# Editing a nanobody against an NlpC/P60 family protein

The target was an NlpC/P60 family protein from Paraburkholderia sp. BL18I3N2.

Target sequence, possibly a single domain: MIDRTRDAKDYGQSLMSAGFYEVNSAYLTKGDVVVIHPIANHPAGHMAMFDGQIWVSDFKQYHGFYPNQEYRTVQPPYKIYRHN

Starting nanobody, numbered sequentially along the chain: QVQLVETGGGLVQAGGSLRLSCAASGNISSIISMGWFRQAPGKQRELVAAILNNGGTGYADSVKGRFTISRDNTKGSVYLQMNSLKPEDTAVYYCAASEYVGRPEEYDYWGRGTQVTVSS

Co-folded model of the target and the binder:
């Protein structure tokens, strides 16, 4: 059910075309990218990269990959991608 | 606040199995990562296994293939099935939880631990 934004798999497909692969791991590596499903007030969803210590998007995310309290409350699904 | 309580520790012979449980309570809706750490006497605490709310898992090399972490999808509970136990697995095992996914040593909440003793 994707209304007017690309679904999370479409962001993931772009990453995989660029040489990333999906990881099913609790361990992080520098350069890992998270793709987070849209929520009502953020219909494009969200992406961030792990820099080895924190997640970074257009700003530093000191409280994990969910970028604000609305995301942390809703906790939409997400996937993590890695490039070697 | 989040409270974590470990159960299931005890004395077991080498080659045996134990199942640890961790019950989470309080404001648990924000928890993304849960894991098990252990600390043997005179050693630094180490991450044993971790699991994300999306099902992703990770294991220390020393336990890979022998231990399995799992998580109840509705209760915030986490479990550690420990098979083929060795005397080297003797330690206090701690449940830990975090509101974010980041460096393994940066967990926000910790239980008081449960003793696991593996006799030869």

All structures and binding outcomes here were computed predictions, not measurements.

## Candidate 1

Editing the binder's CDR2, Leu52 to Ile and Asn53 to Asp, ranked far lower than the start. Leu52 had rested against target Ala26, and Asn53 had hydrogen-bonded to target Tyr78. No reliable complex was predicted, so the effects of altered branching and added charge remained unclear.

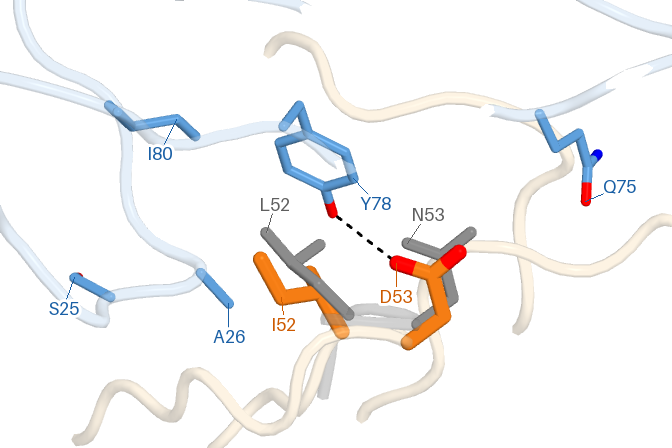
Leu52 to Ile and Asn53 to Asp, with old side chains gray, new ones orange and target residues, including Ala26 and Tyr78, blue. Each close-up shows one of several predicted models, with close polar atoms joined by dashes; some don't hold up in repeat predictions, and the text doesn't count them.

## Candidate 2

Asn53 to Pro in CDR2, with Glu99 to Lys in CDR3, ranked far below the start and gave no dependable pose. Proline lacks the amide available for bonding to target Tyr78, while lysine reversed a charge near target His63. Either could have mattered.

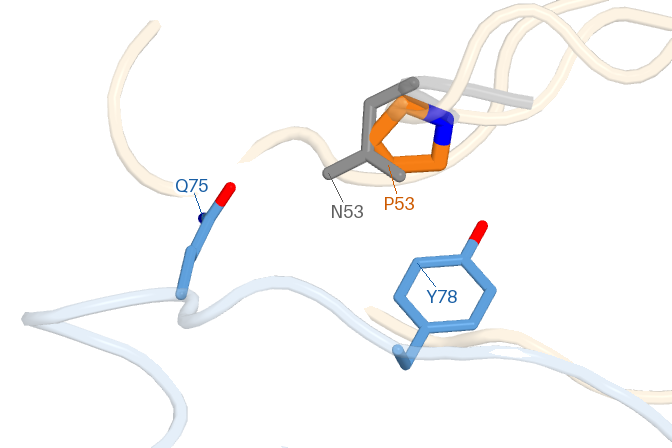
Asn53 to Pro beside target Gln75 and Tyr78.

## Candidate 3

With Ile32 to Glu in CDR1 and Gly58 to Leu in CDR2, the binder ranked far lower than the start. Its placement was uncertain. Ile32 had nestled against target Phe65 and Tyr66, an aromatic patch probably ill suited to a carboxylate. Leucine also added bulk where glycine had skimmed target Ala26 and Tyr27.

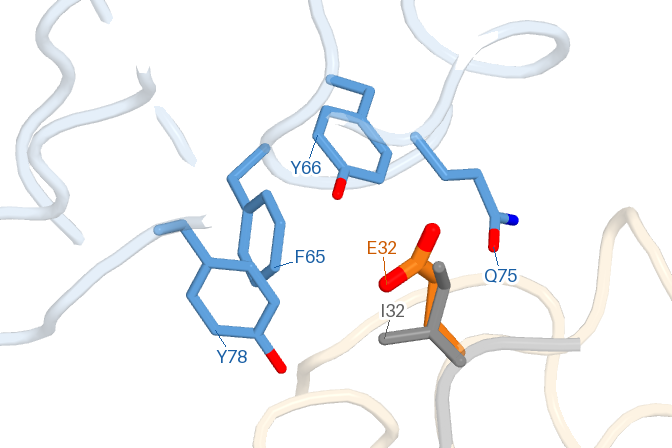
Ile32 to Glu, overlaid on the earlier pose, near target Phe65 and Tyr66.

## Candidate 4

Ile31 to Phe in CDR1 and Asn54 to Asp in CDR2 ranked far lower than the start. Ile31 had grazed target Gln75, and Asn54 had lain against target Tyr78. A negative charge beside that ring may have been unfavorable, but there was no trustworthy pose to check.

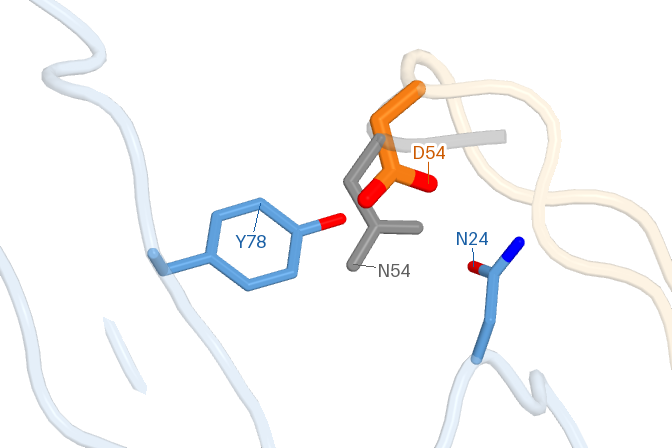
Asn54 to Asp with target Asn24 and Tyr78.

## Candidate 5

Pairing Asn53 to Met in CDR2 with Arg103 to Ser in CDR3 ranked far lower, leaving the start as the running best. The binder could not be placed reliably. Methionine would poorly replace the hydrogen bond to target Tyr78, and serine might not reach target Gln53 as arginine had.

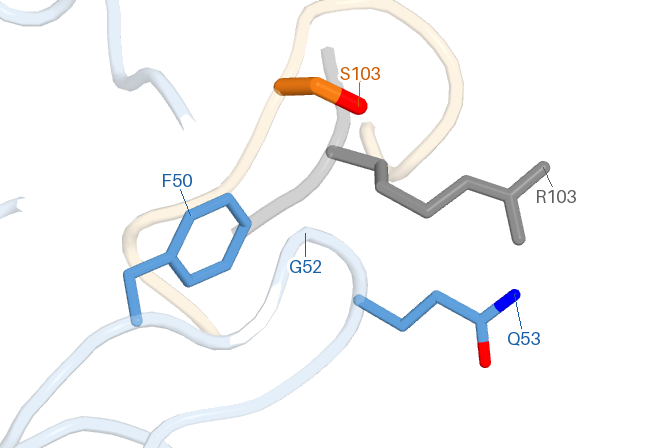
Arg103 to Ser near target Phe50 and Gln53.

## Candidate 6

Ser29 to Phe in CDR1 and Val101 to Phe in CDR3 ranked higher, and both entered the running best. Val101 had contacted target Leu28 and Phe65. The larger ring also reached target Ala26 and Ile80, while its backbone kept the hydrogen bond to target Trp55. Binder Tyr100 traded target Gly64 for Arg72, and binder Arg103 loosened from target Gln53.

Binder position 29 simply kept its backbone bond to target Gln75. Better filling of a hydrophobic patch by Phe101 was therefore a plausible explanation, though neither edit was tested alone.

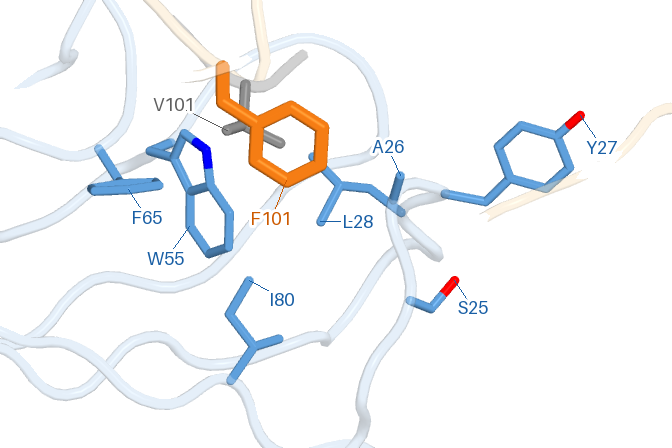
Val101 to Phe among target Ala26, Leu28, Trp55, Phe65 and Ile80.

## Candidate 7

Ser30 to Leu in CDR1, with Gly58 to Asn in CDR2, ranked above candidate 6 and became the running best. Asn58 settled against target Ala26 and Tyr27, which glycine had only brushed, and binder Phe101 also reached that tyrosine. Position 30 lost its backbone bond to target Gln75, while binder Leu47 and Tyr59 lost their contacts with target Tyr27. The new packing may have outweighed these losses.

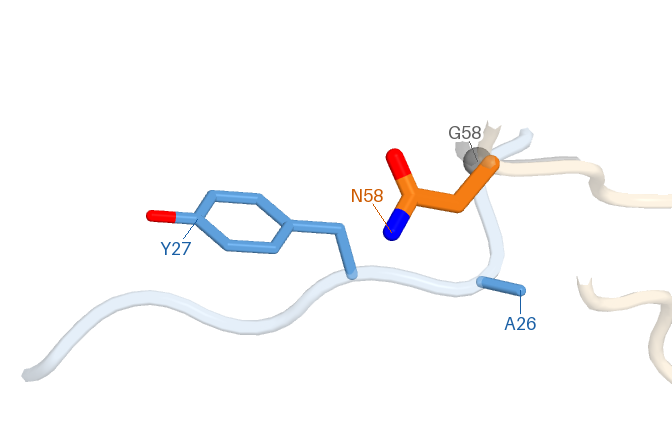
Gly58 to Asn beside target Ala26 and Tyr27.

## Candidate 8

Leu30 to Ser in CDR1 and Glu106 to Lys in CDR3 ranked lower than candidate 7. Serine lost leucine's faint contact with target Arg72 without recovering the bond to target Gln75. Neither residue at binder position 106 contacted the target steadily, so the contacts explained little.

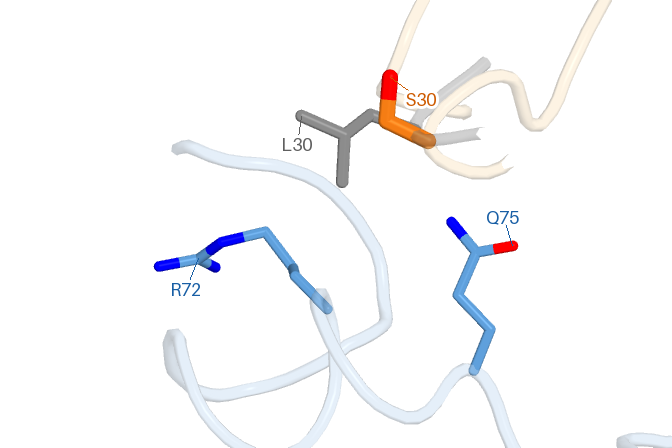
Leu30 to Ser near target Arg72 and Gln75.

## Candidate 9

Leu30 to Ser and Ser33 to Leu in CDR1, plus Pro104 to Met in CDR3, ranked higher than candidate 7. All three passed into the running best. Ser30 regained its backbone bond to target Gln75, Leu33 lightly met target Ala26, and Met104 stayed marginal near target Gln53.

Binder Phe101 also gained a backbone-to-backbone hydrogen bond with target Phe65. Removing proline may have let CDR3 adjust, although no edit was isolated. Leu30 to Ser had now appeared in opposite outcomes, suggesting that the accompanying edits made the difference.

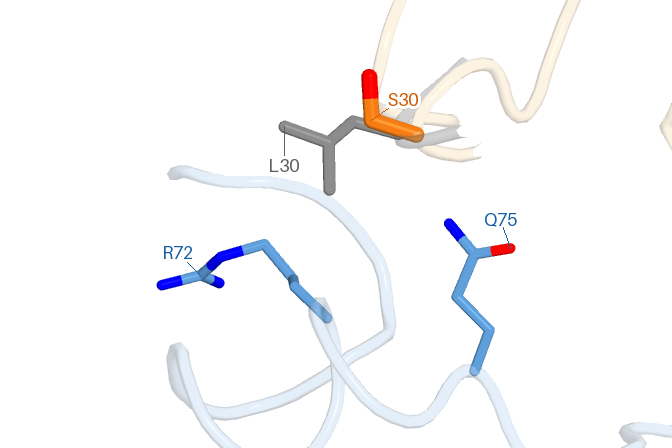
Leu30 to Ser with target Arg72 and Gln75.

## Candidate 10

Ile32 to Pro in CDR1 and Gly102 to Ser in CDR3 ranked far lower than candidate 9. Proline kept contact with target Phe65 but lost Tyr66. Gly102 had lain close to target Ile54, Trp55 and Gly64, and serine no longer did. Binder Phe101 lost target Ile80 and its backbone bond to target Phe65, perhaps because a neighboring side chain displaced the loop.

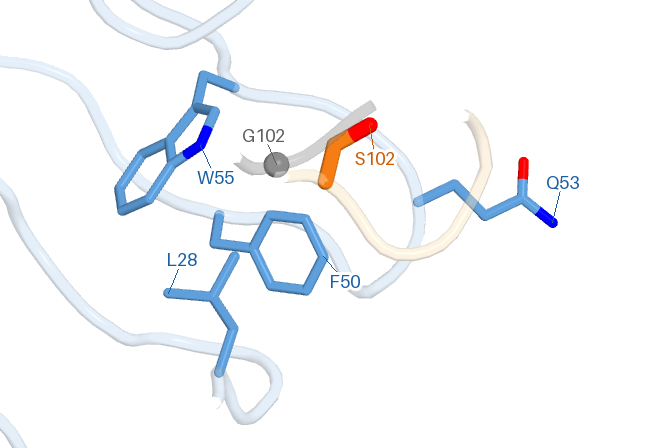
Gly102 to Ser among target Leu28, Phe50, Gln53 and Trp55.

## Candidate 11

An edit in each CDR, Phe29 to Ser, Gly56 to Met and Arg103 to His, left this candidate ranked below the running best. Methionine exchanged glycine's backbone bond to target Asn24 for packing, and histidine made no lasting contact. Binder Asn53 gained a bond to target Gln75, but binder Ser30 lost its own, and the Phe101 bond to target Phe65 disappeared. The new contacts apparently did not compensate.

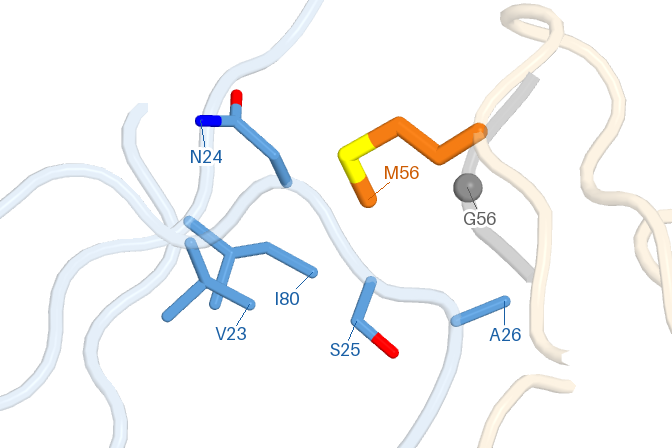
Gly56 to Met near target Asn24, Ser25 and Ala26.

## Candidate 12

In CDR3, Phe101 to Val and Arg103 to Asn ranked far lower than the running best. Valine still met target Leu28, Phe65 and Trp55, but gave up Ala26, Tyr27, Ile80 and the backbone bond to Phe65. Asn103 only grazed target Phe50. Since Arg103 had itself been peripheral, losing the ring seemed the likelier cause.

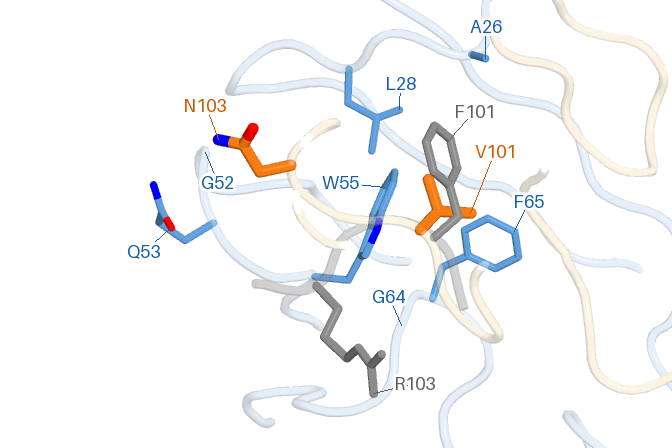
Phe101 to Val and Arg103 to Asn with target Ala26, Leu28, Gln53, Trp55 and Phe65.

## Candidate 13

Phe29 to Gln in CDR1 and Asn53 to Ser in CDR2 ranked lower than the running best. Both positions kept their hydrogen bonds, to target Gln75 and Tyr78 respectively, and binder Asn54 added a backbone bond to that tyrosine. Local contacts thus did not explain the drop, although farther away binder Phe101 lost its bond to target Phe65.

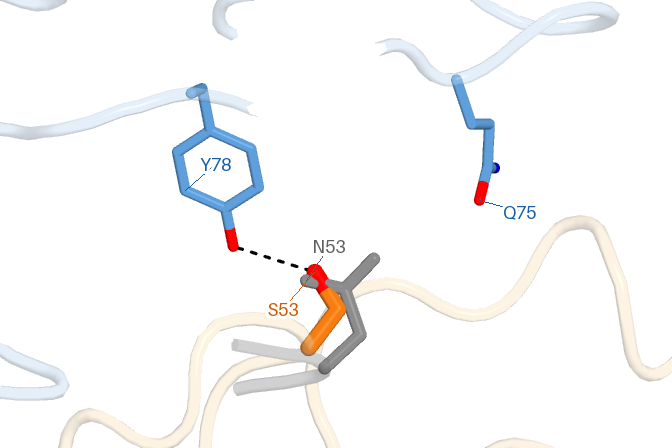
Asn53 to Ser beside target Gln75 and Tyr78.

## Candidate 14

Combining Leu52 to Thr in CDR2 with Phe101 to Gly and Arg103 to Asn in CDR3 ranked far below the running best. Threonine preserved contact with target Ala26, but glycine surrendered the ring's packing and the bonds to target Trp55 and Phe65. Asn103 found target Tyr27 and bonded to the backbone of target Leu28, apparently too little to offset the vacated hydrophobic patch.

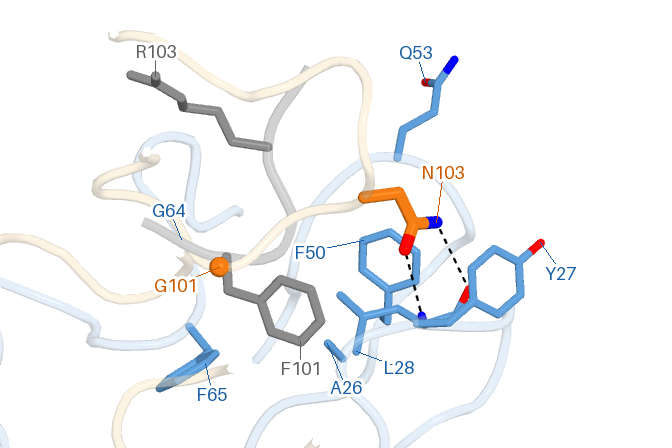
Phe101 to Gly and Arg103 to Asn near target Tyr27, Leu28 and Phe65.

## Candidate 15

Tyr100 to Trp and Gly102 to Thr, both in CDR3, ranked far lower than the running best. Tryptophan stayed on target His63 but exchanged Arg72 for Gly64, while threonine made only glancing contacts. Between them, binder Phe101 lost its backbone bond to target Phe65. Extra bulk on either side may have disturbed the loop's fit.

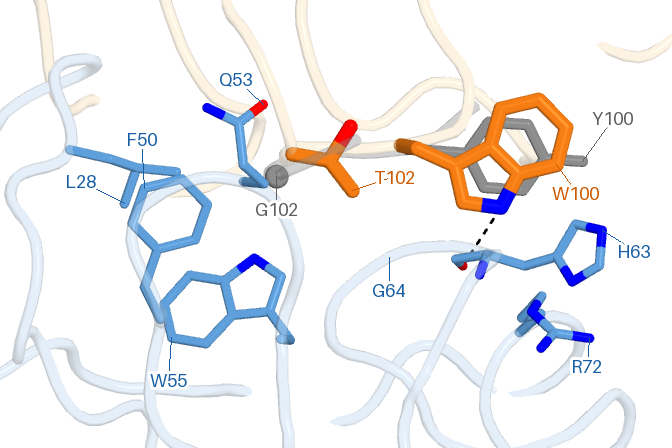
Tyr100 to Trp and Gly102 to Thr among target Phe50, Trp55, His63, Gly64 and Arg72.

## Candidate 16

The CDR1 edits Phe29 to Ser and Leu33 to Ile ranked lower than the running best. Their own contacts, with target Gln75 and Ala26, were unchanged. However, binder Tyr100 lost target Arg72 and binder Phe101 lost its bond to target Phe65, suggesting an indirect effect on CDR3.

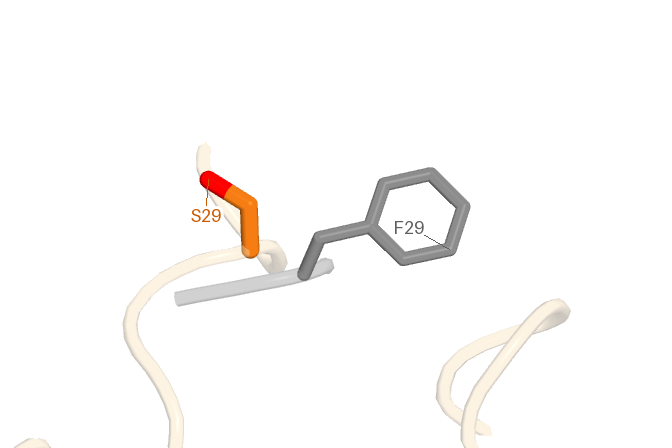
Phe29 to Ser, with no target residue near enough to draw.

## Candidate 17

With Gly56 to Phe in CDR2 and Tyr100 to Asp in CDR3, the design ranked far lower than the running best. Phe56 lay against target Asn24 and Ser25 but lacked glycine's backbone bond. Asp100 met target Gly64 instead of His63 and Arg72, suggesting that charge could not stand in for the aromatic surface. The backbone bonds from binder Ser30 to target Gln75 and binder Phe101 to target Phe65 also disappeared.

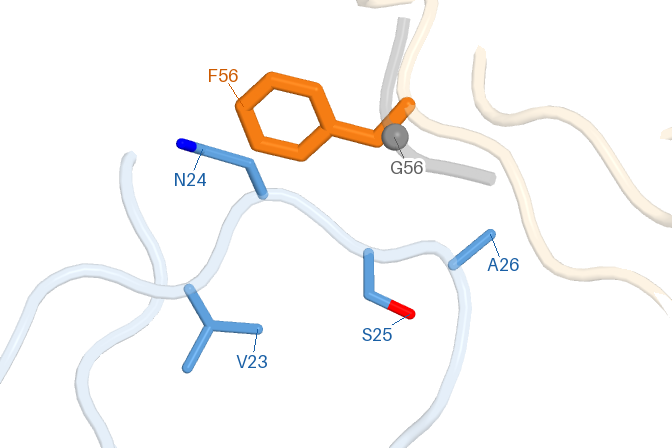
Gly56 to Phe beside target Asn24 and Ser25.

## The final design

Candidate 9 was the overall best and ranked far higher than the start, with moderate confidence in its predicted interface. It carried Ser29 to Phe, Ser33 to Leu, Gly58 to Asn, Val101 to Phe and Pro104 to Met.

Final sequence: QVQLVETGGGLVQAGGSLRLSCAASGNIFSIILMGWFRQAPGKQRELVAAILNNGGTNYADSVKGRFTISRDNTKGSVYLQMNSLKPEDTAVYYCAASEYFGRMEEYDYWGRGTQVTVSS

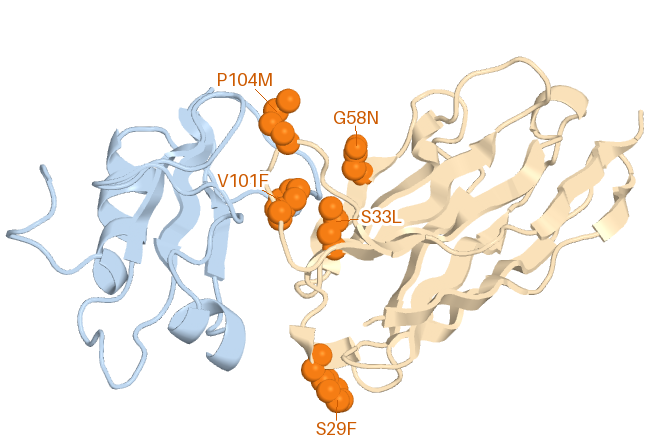
The final complex, with the target pale blue, the binder pale orange and side chains differing from the start as orange spheres.

## What this target wants from a binder

Edits always came in groups, so preferences at single positions remained inferences. The predictions favored a large hydrophobic ring at binder position 101, covering target Ala26, Tyr27, Leu28, Phe65 and Ile80, with backbone bonds to target Trp55 and Phe65. Its preferred binder neighbors were Tyr100, against target His63 and Arg72, and Gly102, where room appeared scarce.

In CDR1, they favored hydrophobic Ile32 against target Phe65 and Tyr66, and backbone bonds from positions 29 and 30 to target Gln75. Every candidate replacing binder Phe29 ranked lower, though its contacts did not show why. In CDR2, they favored Leu52 on target Ala26, neutral amides at 53 and 54 beside target Tyr78, and Asn58 against target Ala26 and Tyr27. Binder Gly56 and Thr57 supplied backbone bonds to target Asn24 and Ala26.

The predictions disfavored candidates that shrank binder residue 101, gave side chains to Gly56 or Gly102, replaced Asn53, put proline at 32, or introduced acidic residues at 32, 54 or 100.